Designing a minibinder against a universal stress protein

A site made of an exposed strand edge and a neighboring helix poses a mixed chemical problem. Its backbone groups need hydrogen-bond partners, its hydrophobic side chains gain from being covered, and its acidic residues are costly to take out of water. The target here is a universal stress protein from an Acidimicrobiia bacterium, and the binder has 67 residues. All structures and binding effects below are model predictions, and experiments might show otherwise.

Target sequence: MMTVYVVGTDGSDTAAKAGERTAELALATGASIHVVCAFTRRGATTVGLGSDVFTISEIAEAEQIAEQQAAIYRAAGITATVSACEGKPAAAILEEAERVEADMIVVGNRRMQGVQRVLGAVANDVAHHAPCDVLVVKTV

Starting binder sequence: QTLTAGIEGENIYFYIDGKPIFSKDDEEFYKKIKELVKEAEETKDKEEKKKILKQILILIKQYLKNQ

The predicted pose of the binder on its target:
């Protein structure tokens, strides 16, 4: 039976910091990592270069964002899986944590603008509703 | 929405729905995108080219979100 950590990413450098901390923990404990990227609409973008034209869906973008983070984990010797989920980030993270029976969820603290330091909406929602332990990583 | 890359002289330009996107003030971002466009142009395999264009799209969307 393998320990599983869930981490969310939006492809930002801030999300990458939470991902790095997750990798450190997974290497120390032998856990696998399940990477979740949420997308909010079923849209697509047409991308052209010269005569080549491609249609890229928002789900395909989210899959690639998650896969890029998972590839970093796999290069470090960590077993990683990915999921792209329609919906709000916190809901996607919680849903996937339930589905994979996660032992821990890792989220960043995602700072609000201004001078006050508060947990972001994702970290707050995850901490209140998680089916498992939650680690909040200081990313700012 | 349509993202198109164009070449004009020695410069590479990006357009969303025909409107140009300018990234010259961020030299690292501009350099990164230019290298990806070159890689995409040199790639023959359609699936690999699409992967590179996806990366370009992801980076541009993140860039615009931060402006």
């Amino acid at each position: 039976m393998m320990t599983v950590y869930v981490v969310g990413t939006d492809g930002s450098d801030t999300a990458a910091k939470a991902g790095e901390r997750t990798a450190e923990l997974a290497l120390a404990t032998g856990a696998s990592i399940h990477v979740v990227c949420a997308f909010t609409r079923r849209g697509a973008t047409t991308v052209g270069l010269g005569s080549d034209v491609f249609t890229i869906s928002e789900i395909a973008e989210a899959e690639q964002i998650a896969e890029q983070q998972a590839a970093i984990y796999r290069a470090a010797g960590i077993t990683a899986t990915v999921s792209a989920c329609e919906g709000k980030p916190a809901a996607a993270i919680l849903e996937e944590a339930e589905r994979v029976e996660a032992d821990m969820i890792v989220v960043g603290n995602r700072r609000m603008q201004g001078v006050q330091r508060v947990l972001g909406a994702v970290a707050n929602d995850v901490a209140h509703h998680a089916p498992c332990d939650v680690l909040v990583v200081k990313t700012v | 929405q349509t993202l198109t890359a164009g070449i004009e002289g020695e410069n590479i330009y990006f357009y969303i729905d025909g409107k140009p996107i300018f990234s010259k003030d961020d030299e690292e971002f501009y350099k990164k995108i230019k290298e990806l466009v070159k890689e995409a142009e040199e790639t023959k395999d359609k699936e690999e080219k699409k992967k590179i264009l996806k990366q370009i799209l992801i980076l541009i969307k993140q860039y615009l979100k931060n402006q």

The binder's first strand pairs with the target's backbone at T46 and G48. Its second helix lies across the target's hydrophobic V47, L49, F54 and I56 and continues along the target helix bearing E61 and Q64. Every edit is to the binder, and each trial is compared with the template, meaning the best design so far.

Trial 1 makes K50Q, L57Y and K61H in the second helix. The variant is predicted to show far weaker binding than the template. In the template, K50 rests on target F54, L57 fits among target T45, I56 and E61, and K61 forms a salt bridge with target E61. The variant has no reliable docked structure. Crowding by tyrosine and loss of positive charge are both plausible causes, but the edits cannot be separated.

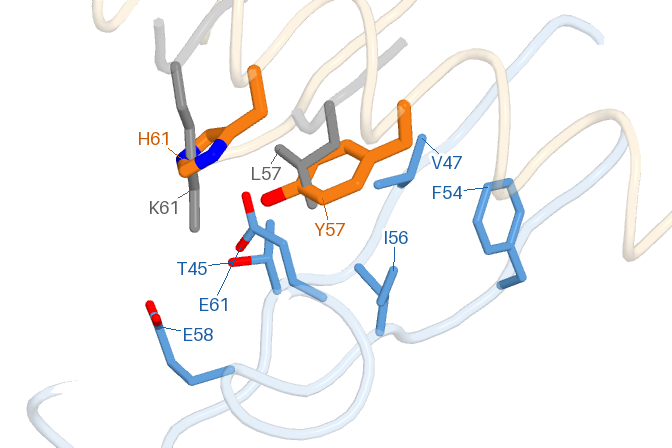
L57Y and K61H near target T45, I56 and E61, with old side chains gray, new ones orange and target residues blue. In every panel, a dashed line is a polar contact in that particular model; the text goes by what most predictions agree on, which may be fewer bonds.

Trial 2 combines L3S, A40I and E41F. This variant is expected to bind much less avidly than the template. Binder L3 pairs with the target strand and covers its V47, while in the first helix A40 grazes target L49 and E41 leans on it. The new contacts are unknown because the complex is too uncertain. Serine would offer V47 little cover, though the two bulkier replacements could also be responsible.

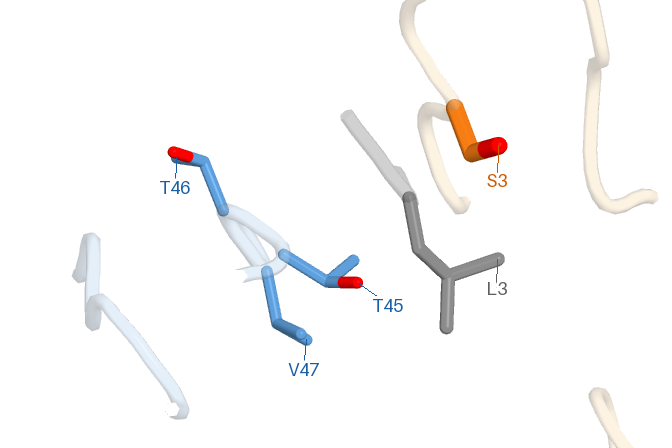
L3S beside target T45, T46 and V47, with the variant laid onto the earlier design's pose.

Trial 3 is K54P. As a result, predicted affinity is lost. Binder K54 lies against target I56, A60 and Q64 and hydrogen bonds to Q64, whereas the proline variant cannot be placed with confidence. Proline lacks a backbone NH, so it probably distorts the helix that carries most of the interface.

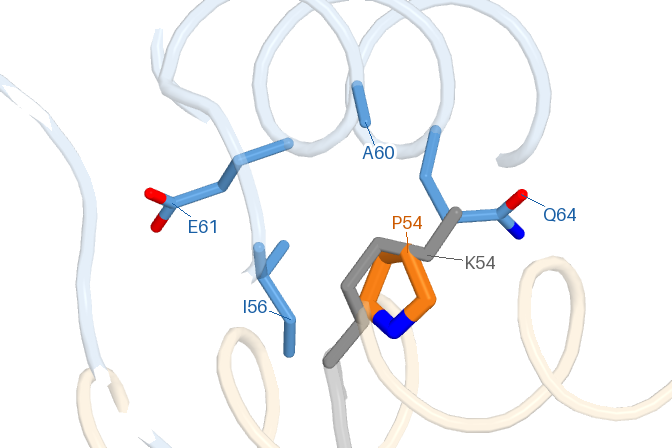
K54P near target I56, A60, E61 and Q64.

Trial 4 is K61L, and the computed outcome is strongly negative for binding. The lysine both lies along target E61 and pairs with its charge. Leucine offers only hydrocarbon, and no dependable complex emerges. Since this edit stands alone, it suggests that the target's glutamate needs a positive partner, which would also fit trial 1.

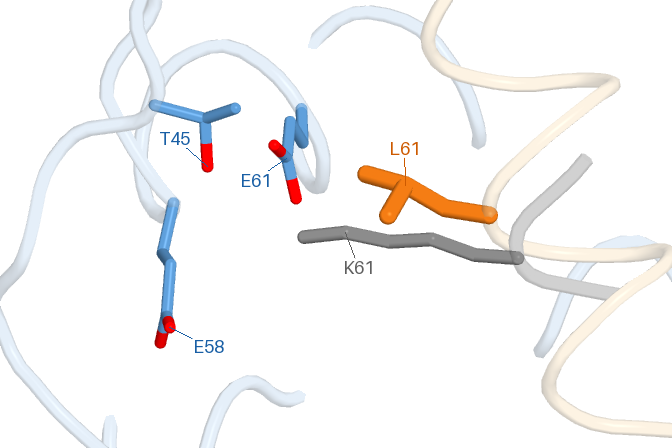
K61L near target T45, E58 and E61.

Trial 5 pairs V37A with K54I. Set against the template, its predicted binding is indistinguishable. Binder position 37 only brushes target L49 with either side chain. I54 packs against target I56, E61 and Q64 but cannot make lysine's hydrogen bond, and binder Q55 also loses its bond to Q64. Hydrophobic packing may offset these losses. The template is unchanged.

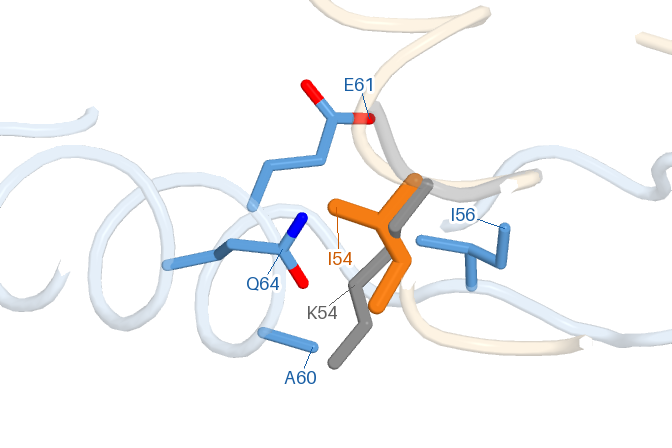
K54I among target I56, A60, E61 and Q64.

Trial 6 makes Q62L and K65R near the end of the second helix. According to the prediction, they make the binder better at holding the target. Q62 hydrogen bonds to the backbone of target D10, while L62 instead settles against G11 and S12 in the same loop. R65 gains a salt bridge with D10, although, like the lysine, it sits near the target's positive R110. Covering the loop and pairing its charge could each help, enough to outweigh a lost backbone bond between binder A5 and target G48. Both edits enter the template.

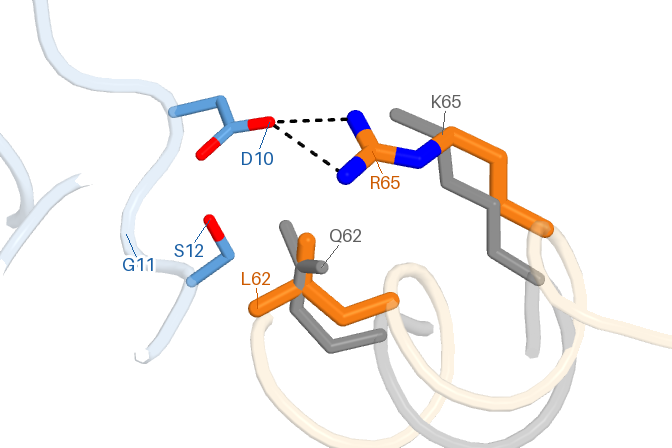
Q62L and K65R beside target D10, G11 and S12.

Trial 7 is A5I, in the binder's first strand. The variant is predicted to show much stronger binding than the template. Alanine hardly reaches target G48, whereas isoleucine restores the backbone hydrogen bond there and packs against target L49. Binder I7 now meets L49 too, as binder E41 draws away. Branching at the beta carbon favors strand geometry, so isoleucine probably steadies the pairing while covering an exposed leucine. A5I is carried forward.

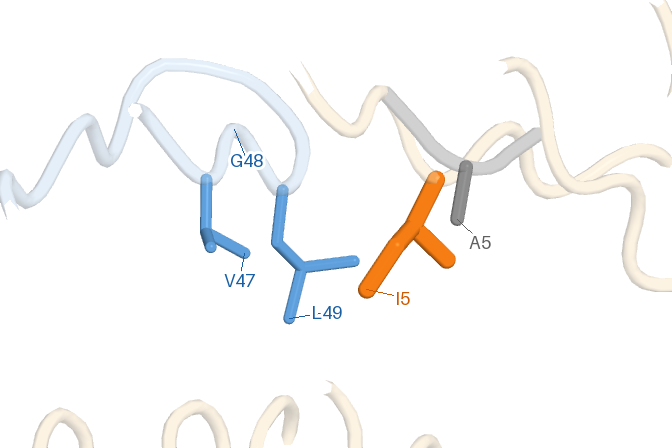
A5I alongside target V47, G48 and L49.

Trial 8 combines I58Y and R65S. The variant is expected to bind far less avidly than the template. Binder I58 nestles among target E61, Q64 and I65, but tyrosine shifts toward I65 and Q68, and neighboring contacts between the helices disappear. S65 makes no lasting contact, so the salt bridge to target D10 goes too. Either loss could account for the result.

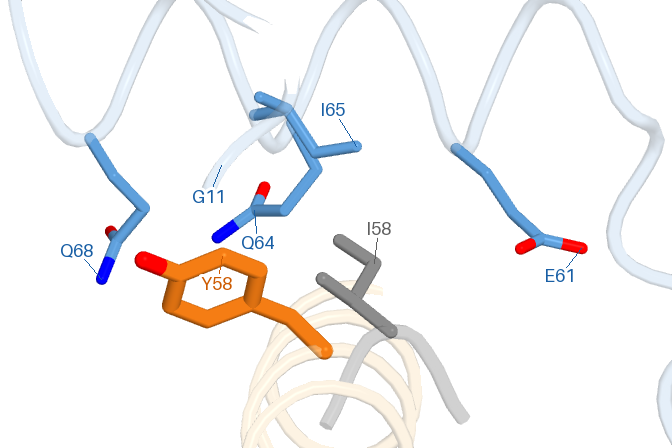
I58Y near target E61, Q64, I65 and Q68.

Trial 9 is L3F. With this edit, some predicted affinity is lost. Phenylalanine keeps leucine's backbone bonds to target T46 and G48 and its contact with V47. Binder T2 slips off target T46, and binder E41 returns to target L49. These small shifts do not clearly explain the decline.

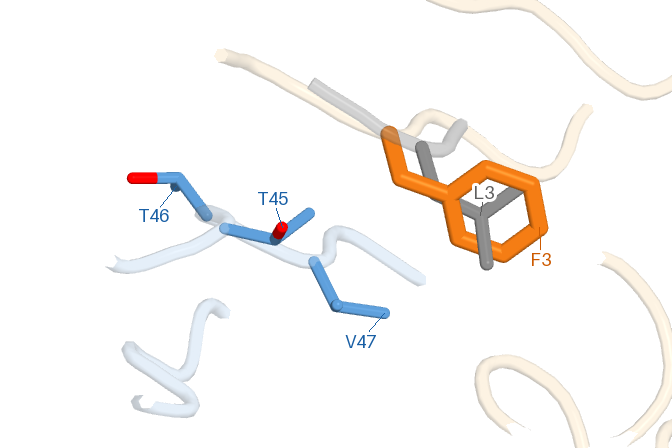
L3F beside target T45, T46 and V47.

Trial 10 brings together Q1D, L53F and L57I, with a computed outcome that is sharply negative for binding. At the binder's tip, D1 gives up glutamine's contact with target T45 but adds a salt bridge to target R41 and a backbone bond to target A44. F53 still touches target V47, L49 and F54, and I57 likewise keeps leucine's partners. The contacts leave the drop unexplained. One possibility is that the new shapes fit poorly, since touching the same residues does not guarantee the same fit.

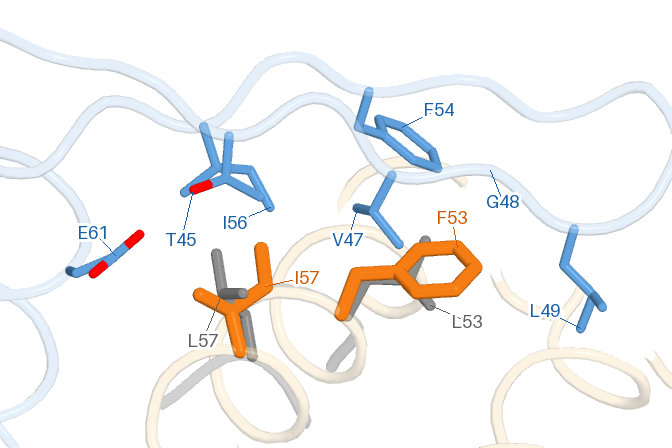
L53F and L57I near target T45, V47, L49, F54, I56 and E61.

Trial 11 is E41L, in the first helix. Compared with the template, its modelled binding is inferior. The glutamate only skims target L49. Leucine packs against it, but binder I7 loses its own contact there. The two side chains may compete for one surface, so added hydrophobicity need not add grip.

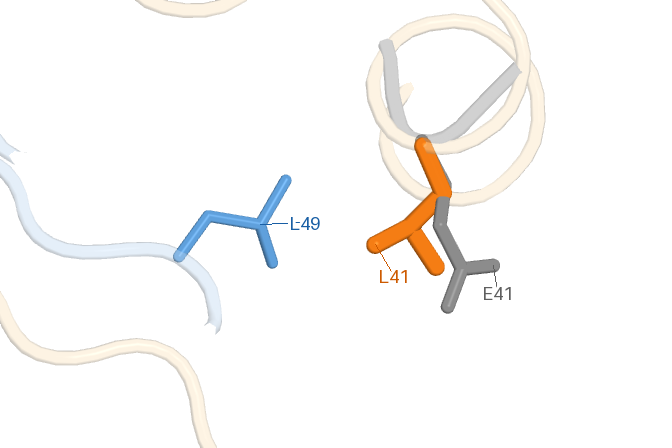
E41L next to target L49.

Trial 12 is K54W. According to the prediction, it makes the binder much worse at holding the target. Tryptophan keeps lysine's contacts with target I56 and Q64 but loses A60 and E61. Hydrogen bonds also vanish from binder K51 to target Q64, and from binder Q55 to target Q64 and Q68. The large ring probably wedges the helices apart where the smaller isoleucine can fit.

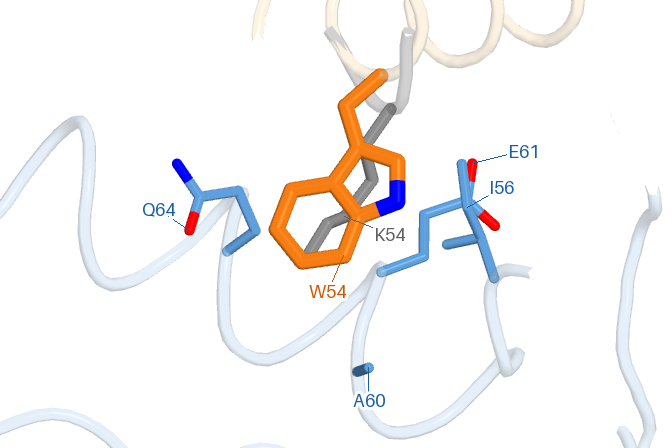
K54W near target I56, A60, E61 and Q64.

Trial 13 makes T4I, I33M and K46R. The variant is predicted to bind more strongly than the template. Binder position 4 remains at the margin of target G48, and position 33 has no stable target contact before or after. At the start of the second helix, R46 trades lysine's salt bridge with target D52 for a hydrogen bond to the backbone of target V53 and packing on target F54. Arginine's flat, hydrogen-bonding tip suits such a spot, but the other edits could contribute through the binder's fold. All three join the template.

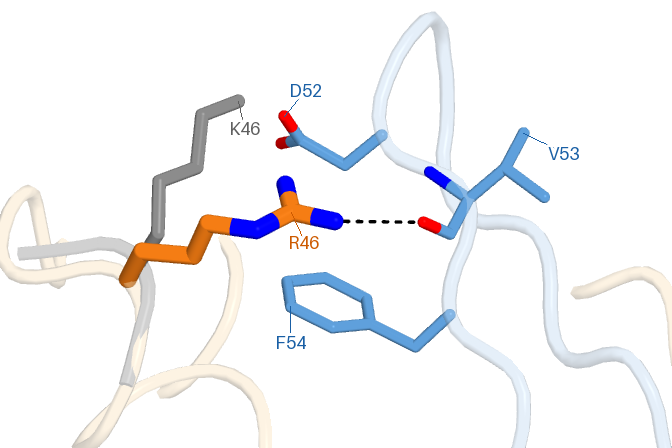
K46R beside target D52, V53 and F54.

Trial 14 pairs G6E with K54I. The variant is expected to bind about as well as the template. Neither glycine nor glutamate at binder position 6 engages the target. I54 again packs on target I56, E61 and Q64, giving up A60 and the hydrogen bond to Q64. That bond appears dispensable, and neither edit is kept.

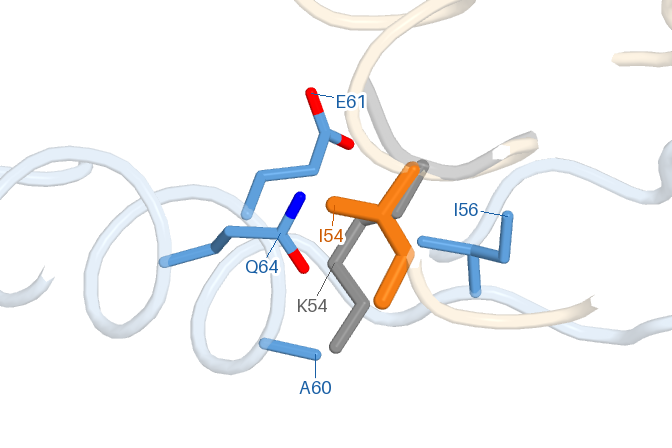
K54I against target I56, A60, E61 and Q64.

Trial 15 combines E41L, K54I and Q55N. As a result, predicted affinity is neither gained nor lost. Binder L41 again meets target L49 at the expense of binder I7, and I54 packs as before. The shorter N55 keeps glutamine's hydrogen bond to target Q68 but not to Q64. The penalty seen with E41L alone is not apparent, perhaps because of the accompanying edits or the newer template, which stays in place.

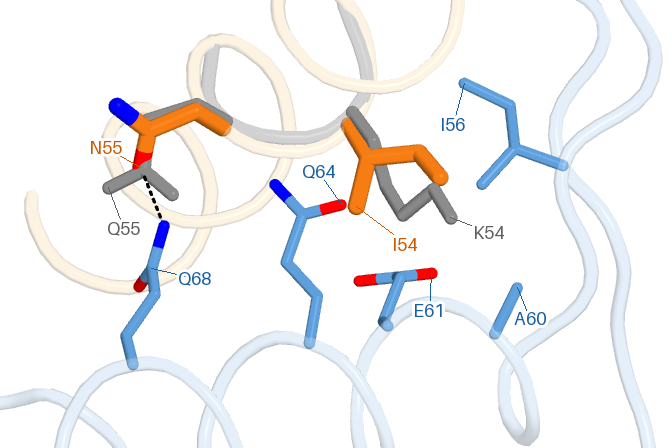
K54I and Q55N near target I56, E61, Q64 and Q68.

Trial 16 makes A40K and R65W, and the computed outcome is heavily negative for binding. In the template, A40 sits at the edge of target L49 and R65 pairs with target D10. The variant yields no trustworthy arrangement. Tryptophan cannot form that salt bridge, echoing trial 8, but a lysine near the target's hydrophobic L49 may also be unfavorable.

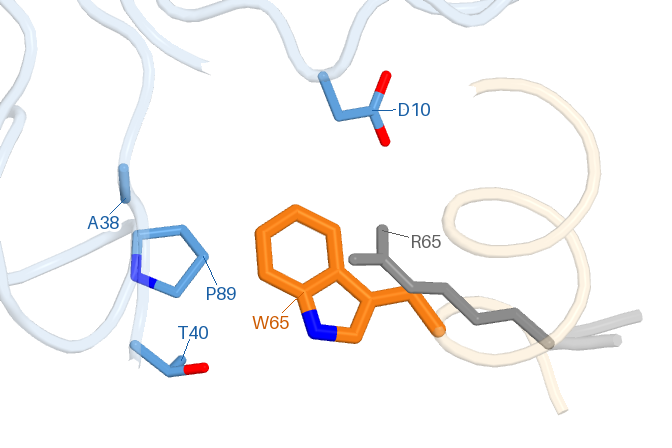
R65W near target D10, A38, T40 and P89.

Trial 17 applies V37A and K54I to the current template. Set against it, the variant is indistinguishable in predicted binding. A37, like valine, is barely in reach of target L49, and I54 again exchanges a hydrogen bond for purely nonpolar contact. As in trial 5, the pair is tolerated without benefit and is not kept.

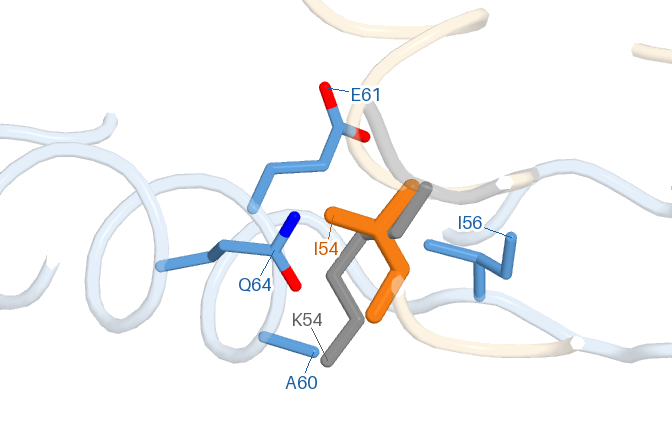
K54I beside target I56, A60, E61 and Q64.

The best design overall is the one from trial 13, carrying T4I, A5I, I33M, K46R, Q62L and K65R. Its modelled interface is confident, and it is predicted to bind far better than the starting design.

Final binder sequence: QTLIIGIEGENIYFYIDGKPIFSKDDEEFYKKMKELVKEAEETKDREEKKKILKQILILIKLYLRNQ

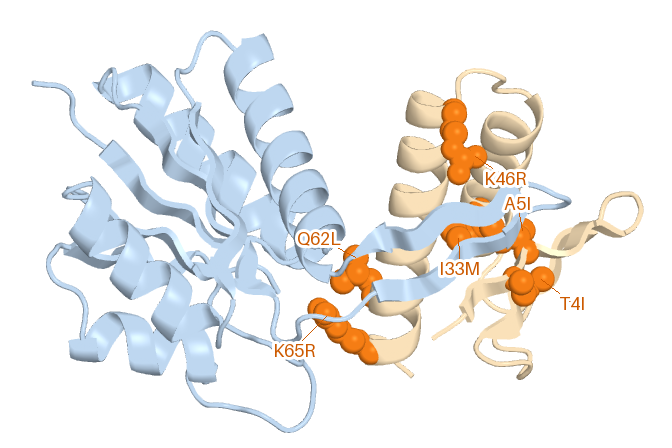
The final complex, with the target pale blue, the binder pale orange and the side chains that differ from the start as orange spheres.

The predictions favor a binder that pairs a strand with the target's T46 and G48 and covers its V47 and L49 with aliphatic side chains: leucine at binder position 3 and isoleucines at 5 and 7. Isoleucine at 5 is the clearest single gain. Along the second helix, they favor keeping L53, L57 and I58 against the target's hydrophobic strand residues and adjoining helix, although these positions were only changed alongside others.

They also favor positive side chains around that core, most clearly binder K61 opposite target E61. Binder R65 at target D10, L62 on the adjacent loop and R46 by target V53 and F54 are supported as parts of combined edits. Binder position 54 accepts lysine or isoleucine, but not proline or tryptophan. The changes to avoid are removing the partners of target E61 and D10, crowding target L49 from the first helix, and putting aromatic rings where slimmer side chains already fit.